User: Here is a nanobody and its target, a DUF3795 domain-containing protein from Bacillota.

Target: MTVMKEILSKCGFRCDLCPAYSENITCDEDKKAVSEGWKRLFGFEIPPEEIECVGCHNKGNHPDNGCPVRPCAVERNIENCGFCDNFECDALKTRTGFLDDYLKKRSVDISTADYERYIVPYESRERMKSIKSKNELDNNLK

Starting nanobody: QVQLVESGGGLVQPGRSLRLSCAASGYNLSNFRKAWYRQAPGKQRELVASIRSDDFIVYADSVKGRFTISRDNGKNTVYLQMNSLKPEDTAVYYCNVGYGEYWGQGTQVTVSS

Folding the sequences together gives this model.
Amino acid sequence: MTVMKEILSKCGFRCDLCPAYSENITCDEDKKAVSEGWKRLFGFEIPPEEIECVGCHNKGNHPDNGCPVRPCAVERNIENCGFCDNFECDALKTRTGFLDDYLKKRSVDISTADYERYIVPYESRERMKSIKSKNELDNNLK
Amino acid sequence: QVQLVESGGGLVQPGRSLRLSCAASGYNLSNFRKAWYRQAPGKQRELVASIRSDDFIVYADSVKGRFTISRDNGKNTVYLQMNSLKPEDTAVYYCNVGYGEYWGQGTQVTVSS
């Protein structure tokens, strides 16, 4: 039994939970399932061969090559947007907009399977609010 | 250190109700996602209900219409109101805060005649 440690992208995605993350891909059927799931939920048109993601900390394939957050966070030398003074800036909103739009337009009647597989990994705004709150508390204690 | 303490479990007859509480200490968890999971003997832990800080809620199909998740940020507490309980709801119920970061010790719910 192998337990993968938490891996946080620059924008707060949980790569360890993401079905597209390379460590979570074991066969071509996994790539097809993610491609189909992303299309069903978000309308993405990403073919199976482009699904596998190496994460923000490695060079290689990232299904969203146009991400504005990764280069910004790297330039600022911050671990993730939860450590940024400009939290919830336009770049972060752009990166997370697909999920925000989905959650606003949908009823709350999503299955727990779809929620855990295709929503939870990308709930970065909720996650980043928690990180930002913790970082502000720690700074006040210093 | 964050500590989560579940309460409200017990043995009840089918059709009755229980209210689970999960009280958090150590941090103000108002901005955290909160969830209830359950695990029956020999089964995998499954998501029962979750609530985000913006009140987006998800329920397992098996509990929709019977269970209600809610929170009280002032008391740093999340609740699970469980109505019309069935024997298949028998499990240890766990409070989760965040996305796997903080877990309670669990509280047993047993539904049996």

How does it sit?

Advisor: All structures and binding changes here are computed, not measured. With each chain numbered sequentially, binder Leu47, Phe56 and Val58 gather around target Tyr115. Binder Arg52 forms a salt bridge with target Glu123, while Tyr99 in CDR3 lies against target Val120, Glu123, Glu126 and Arg127. This design is the first baseline.

User: Binder Phe32 rests on target Ser130, Arg33 hydrogen-bonds to Tyr115 and Glu126, Tyr59 grazes Ile110 and Thr112, and Gly100 has no steady partner. Could p.Phe32Ser, p.Arg33His, p.Tyr59Leu and p.Gly100His tighten the hold?

Advisor: Yes, a tighter hold is predicted, and this becomes the baseline. The pose shifts: His100 reaches target Leu17 and Glu116, His33 adds packing against Tyr115, and Arg52 gains a salt bridge to Asp100. The swaps share the credit for now.

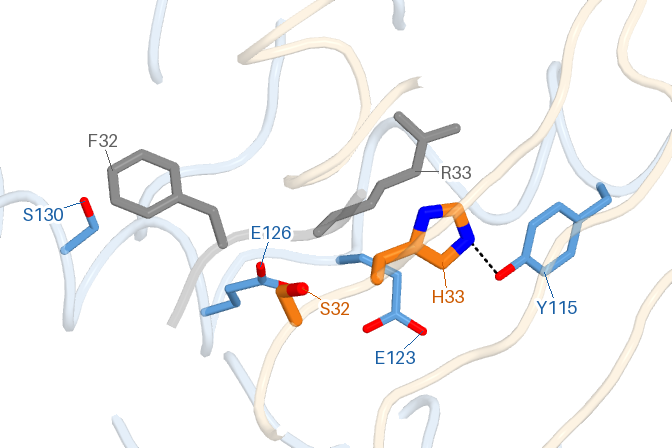
Binder p.Arg33His and p.Phe32Ser near target Tyr115, Glu126 and Ser130, with old side chains gray, new ones orange and target residues blue. Here and below, any dashes link polar atoms that lie close in one sampled model; some don't hold up in repeat predictions, and the text doesn't count them.

User: Binder Ser32 and Leu59 skim the target, Tyr99 covers Val120, Glu123 and Glu126, and His100 contacts Leu17 and Glu116. Would p.Ser32Asn, p.Leu59Pro, p.Tyr99Ile and p.His100Trp bind weaker or stronger?

Advisor: Much weaker, by prediction. Ile99 keeps only target Val120, and Trp100 lacks the hydrogen bond to Glu116, but no single swap can be blamed.

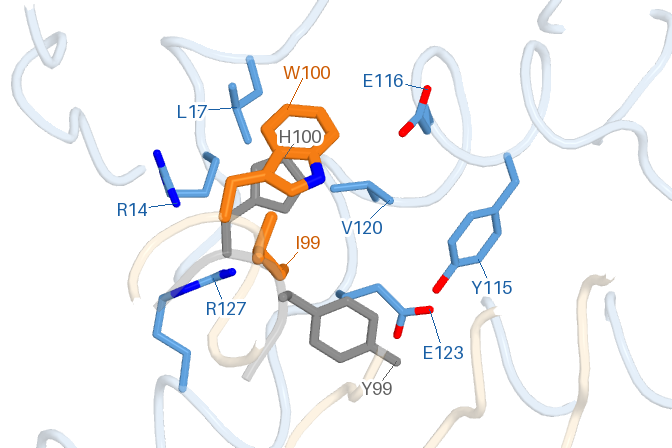
Binder p.Tyr99Ile and p.His100Trp near target Leu17, Glu116 and Val120.

User: Ser50 in CDR2 brushes target Tyr115. Before I order p.Ser50Leu, does it hurt binding?

Advisor: Yes, predicted binding suffers. Leucine presses against target Tyr115, but binder His33 loses that residue, suggesting the bulkier side chain crowds out a better partner.

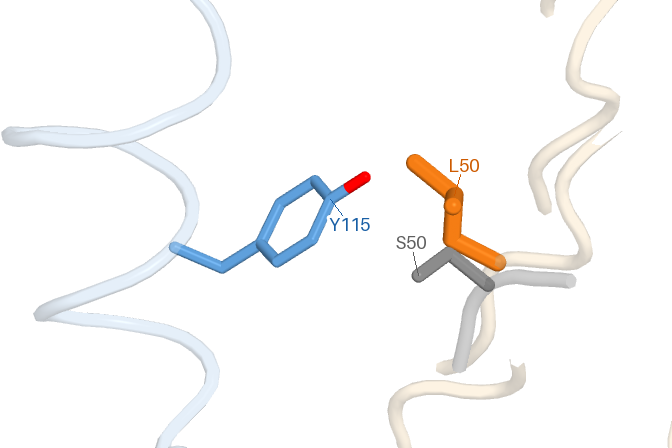
Binder p.Ser50Leu beside target Tyr115.

User: Binder His100 rests on target Leu17 and hydrogen-bonds to Glu116. Could reverting it, p.His100Gly, tighten the hold?

Advisor: No, the modelled hold loosens. Without a side chain both contacts vanish, so His100 probably contributes to the earlier gain.

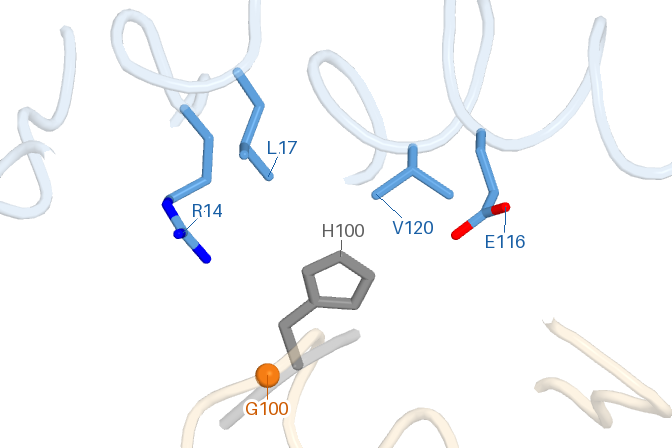
Binder p.His100Gly near target Leu17 and Glu116.

User: Binder Leu29 has no steady partner, Asn31 grazes target Glu126, and Arg52 contacts Asp100, Glu123 and Leu103. Are p.Leu29Phe, p.Asn31Asp and p.Arg52Asn, with p.His100Gly again, weaker or stronger?

Advisor: Weaker, the prediction says. Neutral Asn52 cannot keep the salt bridges, though Gly100 alone is already costly, so the other swaps' share is unclear.

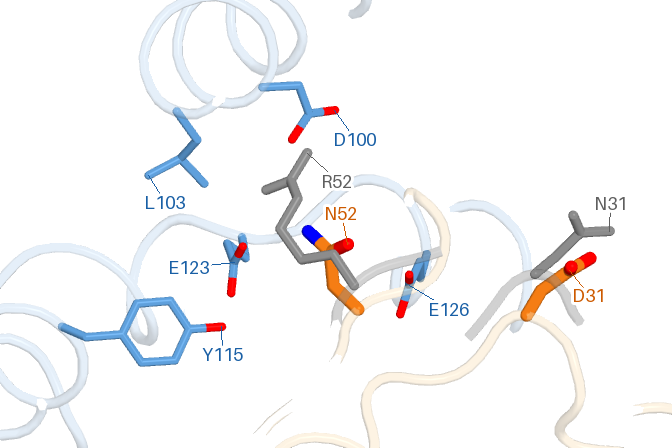
Binder p.Arg52Asn and p.Asn31Asp near target Asp100, Glu123 and Glu126.

User: Does p.His100Arg, at the position facing target Leu17 and Glu116, hurt binding?

Advisor: Yes, it is expected to. Arginine keeps target Leu17 and forms a salt bridge with Glu116, so those contacts don't explain the loss. Perhaps a compact ring fits better than a long, flexible chain.

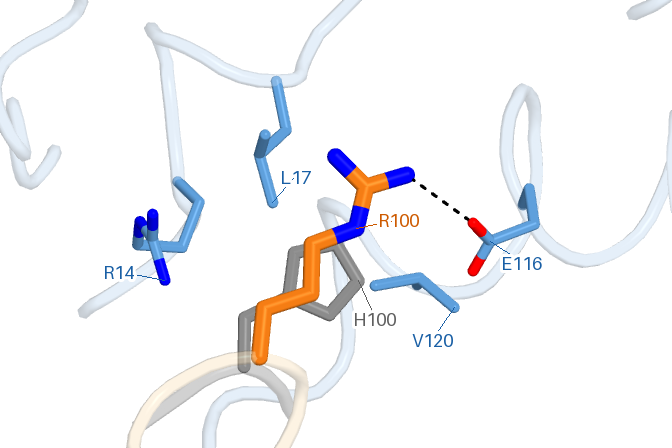
Binder p.His100Arg near target Leu17 and Glu116.

User: Binder Arg52 bridges target Asp100 and Glu123. Could p.Arg52Tyr tighten the hold?

Advisor: No, the predicted hold is far looser, with no reliable pose to inspect. That acidic pair probably needs a positive charge, which tyrosine lacks.

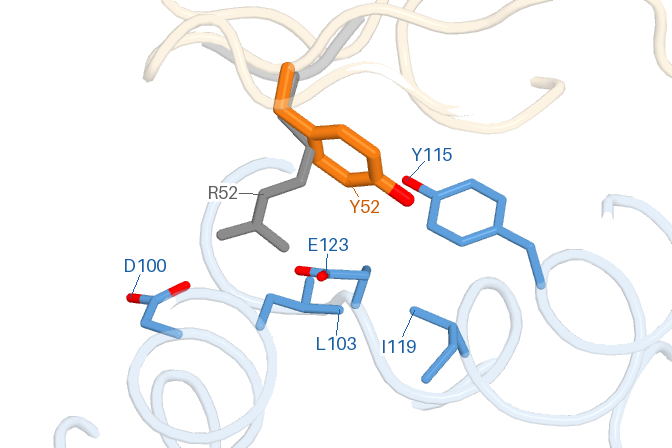
Binder p.Arg52Tyr, laid onto the baseline pose, near target Asp100, Leu103 and Glu123.

User: Binder Tyr99 lies across target Val120, Glu123 and Glu126. Would p.Tyr99Arg bind weaker or stronger?

Advisor: Far weaker in the prediction, and its placement is uncertain. Despite the nearby glutamates, a positive charge may sit badly beside target Val120 and Arg127.

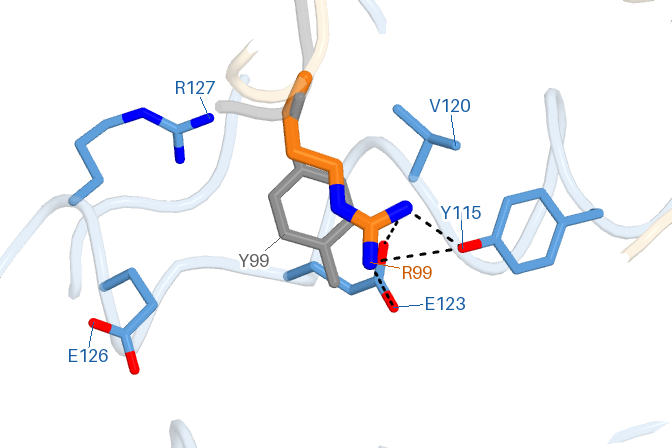
Binder p.Tyr99Arg near target Val120, Glu123 and Arg127.

User: Binder Val58 nestles against target Ile110, Thr112 and Tyr115, Tyr99 lies over Val120, and Ser32 and Glu101 make only glancing contact. Does combining p.Ser32Leu, p.Val58Ala, p.Tyr99His and p.Glu101Asp hurt?

Advisor: Yes, predicted binding drops sharply. Asp101 gains salt bridges to target Arg14 and Arg127, but Ala58 loses Ile110 and Thr112, and binder His33 loses its hydrogen bonds. The individual effects cannot be separated here.

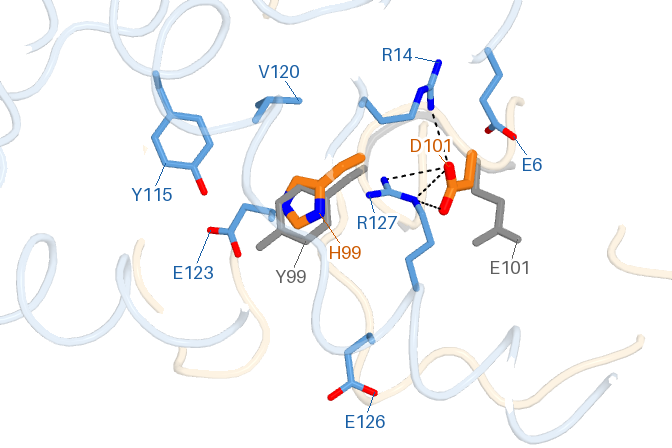
Binder p.Tyr99His and p.Glu101Asp near target Arg14, Val120 and Arg127.

User: Binder Ser50, Leu59 and Gly98 skim target Tyr115, Thr112 and Glu126 respectively, while His100 holds Leu17 and Glu116. Could p.Ser50Phe, p.Leu59Asn, p.Gly98Lys and p.His100Gln tighten the hold?

Advisor: No, the computed hold is much looser, and no dependable pose emerges. Crowding at positions 50 and 98 is one possible cause.

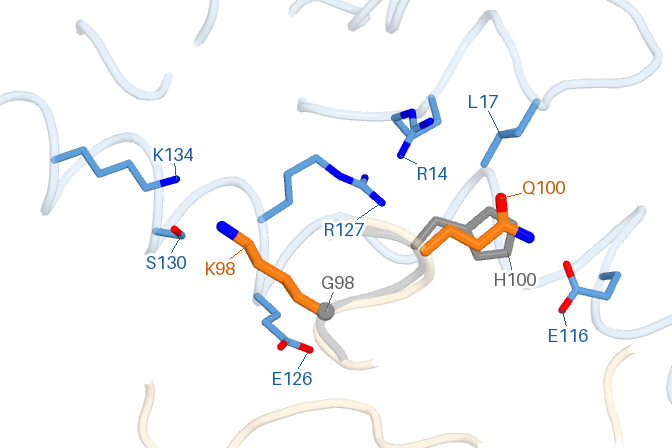
Binder p.His100Gln and p.Gly98Lys, laid onto the baseline pose, near target Leu17, Glu116 and Glu126.

User: Ser32 in CDR1 just reaches target Glu126. Would p.Ser32Tyr bind weaker or stronger?

Advisor: Weaker, by prediction. Tyrosine gains a hydrogen bond to target Ser130, while binder Tyr27 loses one to Glu126. The large ring may disturb the loop.

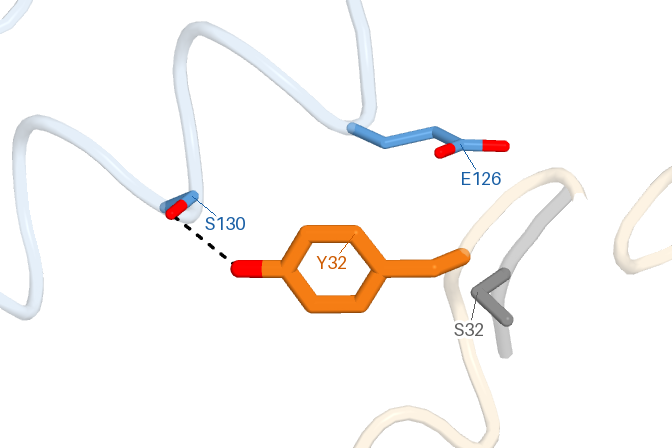
Binder p.Ser32Tyr near target Glu126 and Ser130.

User: Binder His33 leans on target Tyr115 and hydrogen-bonds to it and, through its backbone, to Glu126. Does restoring arginine, p.His33Arg, hurt?

Advisor: Yes, modelled binding suffers. Arginine trades those contacts for a salt bridge with target Glu116, apparently a poor exchange.

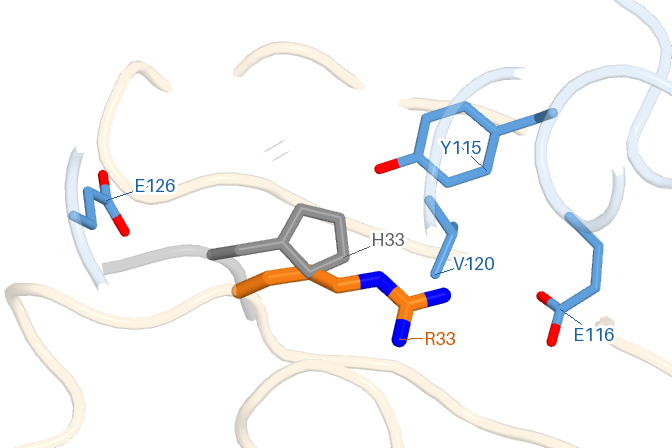
Binder p.His33Arg near target Tyr115, Glu116 and Glu126.

User: Binder Asn28 has no steady partner, and Leu59 grazes target Thr112. Could p.Asn28Thr and p.Leu59Tyr, together with p.Ser32Tyr and p.His33Arg, tighten the hold?

Advisor: No, a far looser hold is predicted. Arg33 again turns to target Glu116, and Tyr32 only brushes Ser130. Their separate penalties may be adding up.

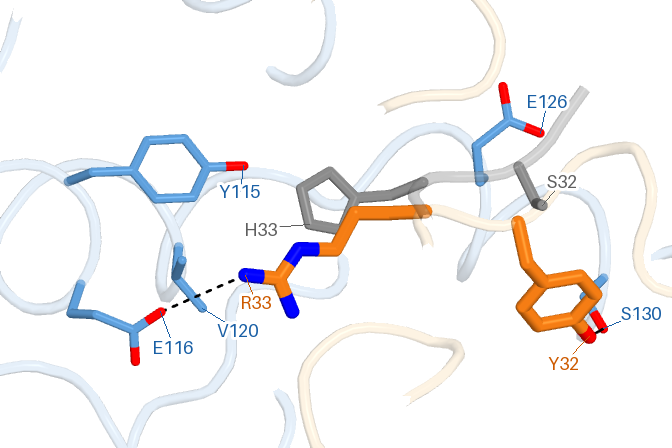
Binder p.His33Arg and p.Ser32Tyr near target Tyr115, Glu116 and Ser130.

User: Binder Tyr99 still covers target Val120, Glu123 and Glu126. Is p.Tyr99Ile alone weaker or stronger?

Advisor: Probably neither; the predictions are roughly equal, so Tyr99 stays. Isoleucine rests on target Glu123, and its backbone hydrogen-bonds to Arg14. The ring seems dispensable, and this swap alone doesn't explain the earlier Ile99 combination's drop.

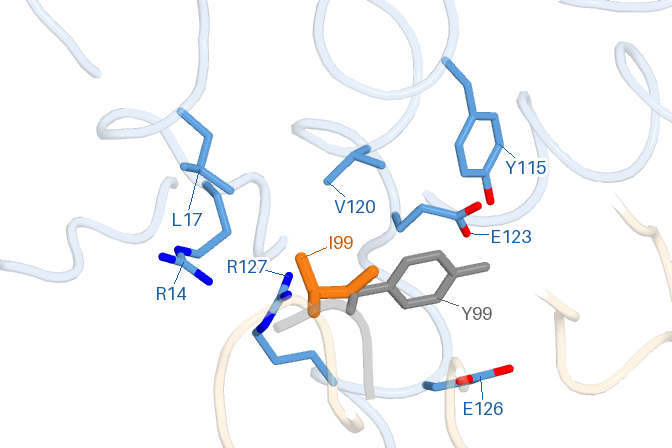
Binder p.Tyr99Ile near target Arg14, Val120 and Glu123.

User: Tyr27 in CDR1 hydrogen-bonds to target Glu126. Before I order p.Tyr27Gln, does it hurt?

Advisor: No, it is predicted to help, and joins the baseline. Glutamine only skims target Ser130 and Lys134, so the contacts don't explain the gain. Losing Tyr27's hydrogen bond, as many earlier variants do, need not be harmful.

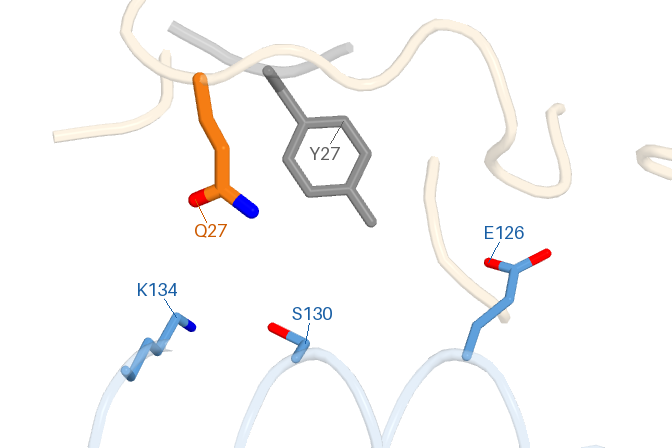
Binder p.Tyr27Gln near target Glu126, Ser130 and Lys134.

User: Binder Ser32 still grazes target Glu126. Could p.Ser32Val tighten the hold?

Advisor: No, the modelled hold stays similar, so serine remains. Valine makes the same faint contact, suggesting that modest side chains are tolerated here.

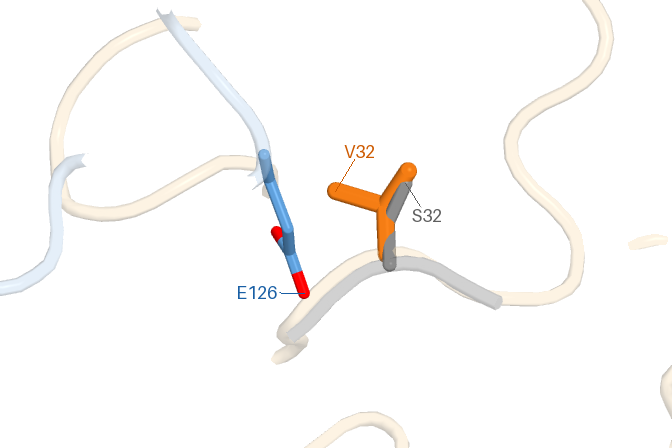
Binder p.Ser32Val beside target Glu126.

User: Glu101 in CDR3 now forms a salt bridge with target Lys134. Is p.Glu101Asp alone weaker or stronger?

Advisor: Stronger, by prediction, so it is kept. The shorter acid pairs with target Arg14 and Arg127, and binder Gly98 gains a backbone hydrogen bond to Arg127. That probably outweighs repulsion from nearby target Glu6. The other swaps in the earlier Asp101 variant seem to mask this benefit.

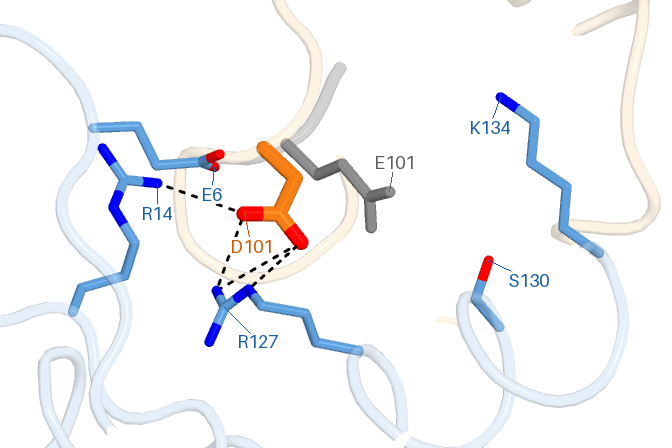
Binder p.Glu101Asp near target Glu6, Arg14, Arg127 and Lys134.

User: Which design comes out best?

Advisor: This one, carrying p.Tyr27Gln, p.Phe32Ser, p.Arg33His, p.Tyr59Leu, p.Gly100His and p.Glu101Asp. It is predicted to bind far better than the start, with a confidently modelled interface.

Final nanobody: QVQLVESGGGLVQPGRSLRLSCAASGQNLSNSHKAWYRQAPGKQRELVASIRSDDFIVLADSVKGRFTISRDNGKNTVYLQMNSLKPEDTAVYYCNVGYHDYWGQGTQVTVSS

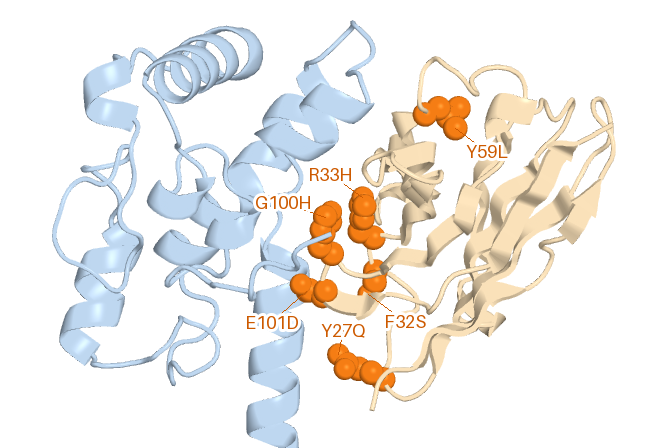
The whole final complex, target pale blue and binder pale orange, with side chains that differ from the start as orange spheres.

User: What does this target want from a binder?

Advisor: The predictions favor a positive Arg52 between target Asp100 and Glu123, and a short, acidic Asp101 against target Arg14 and Arg127. They favor histidine at binder position 33, by target Tyr115, and at 100, by target Leu17 and Glu116. Hydrophobic binder Leu47, Phe56 and Val58 cover the patch formed by target Leu103, Ile110, Thr112 and Tyr115, though none is tested alone. Binder position 99 accepts tyrosine or isoleucine, and 27 prefers glutamine to tyrosine.

They disfavor bulk at binder positions 32 and 50, removing the charge at 52, and arginine at 33, 99 or 100, even where it adds a salt bridge.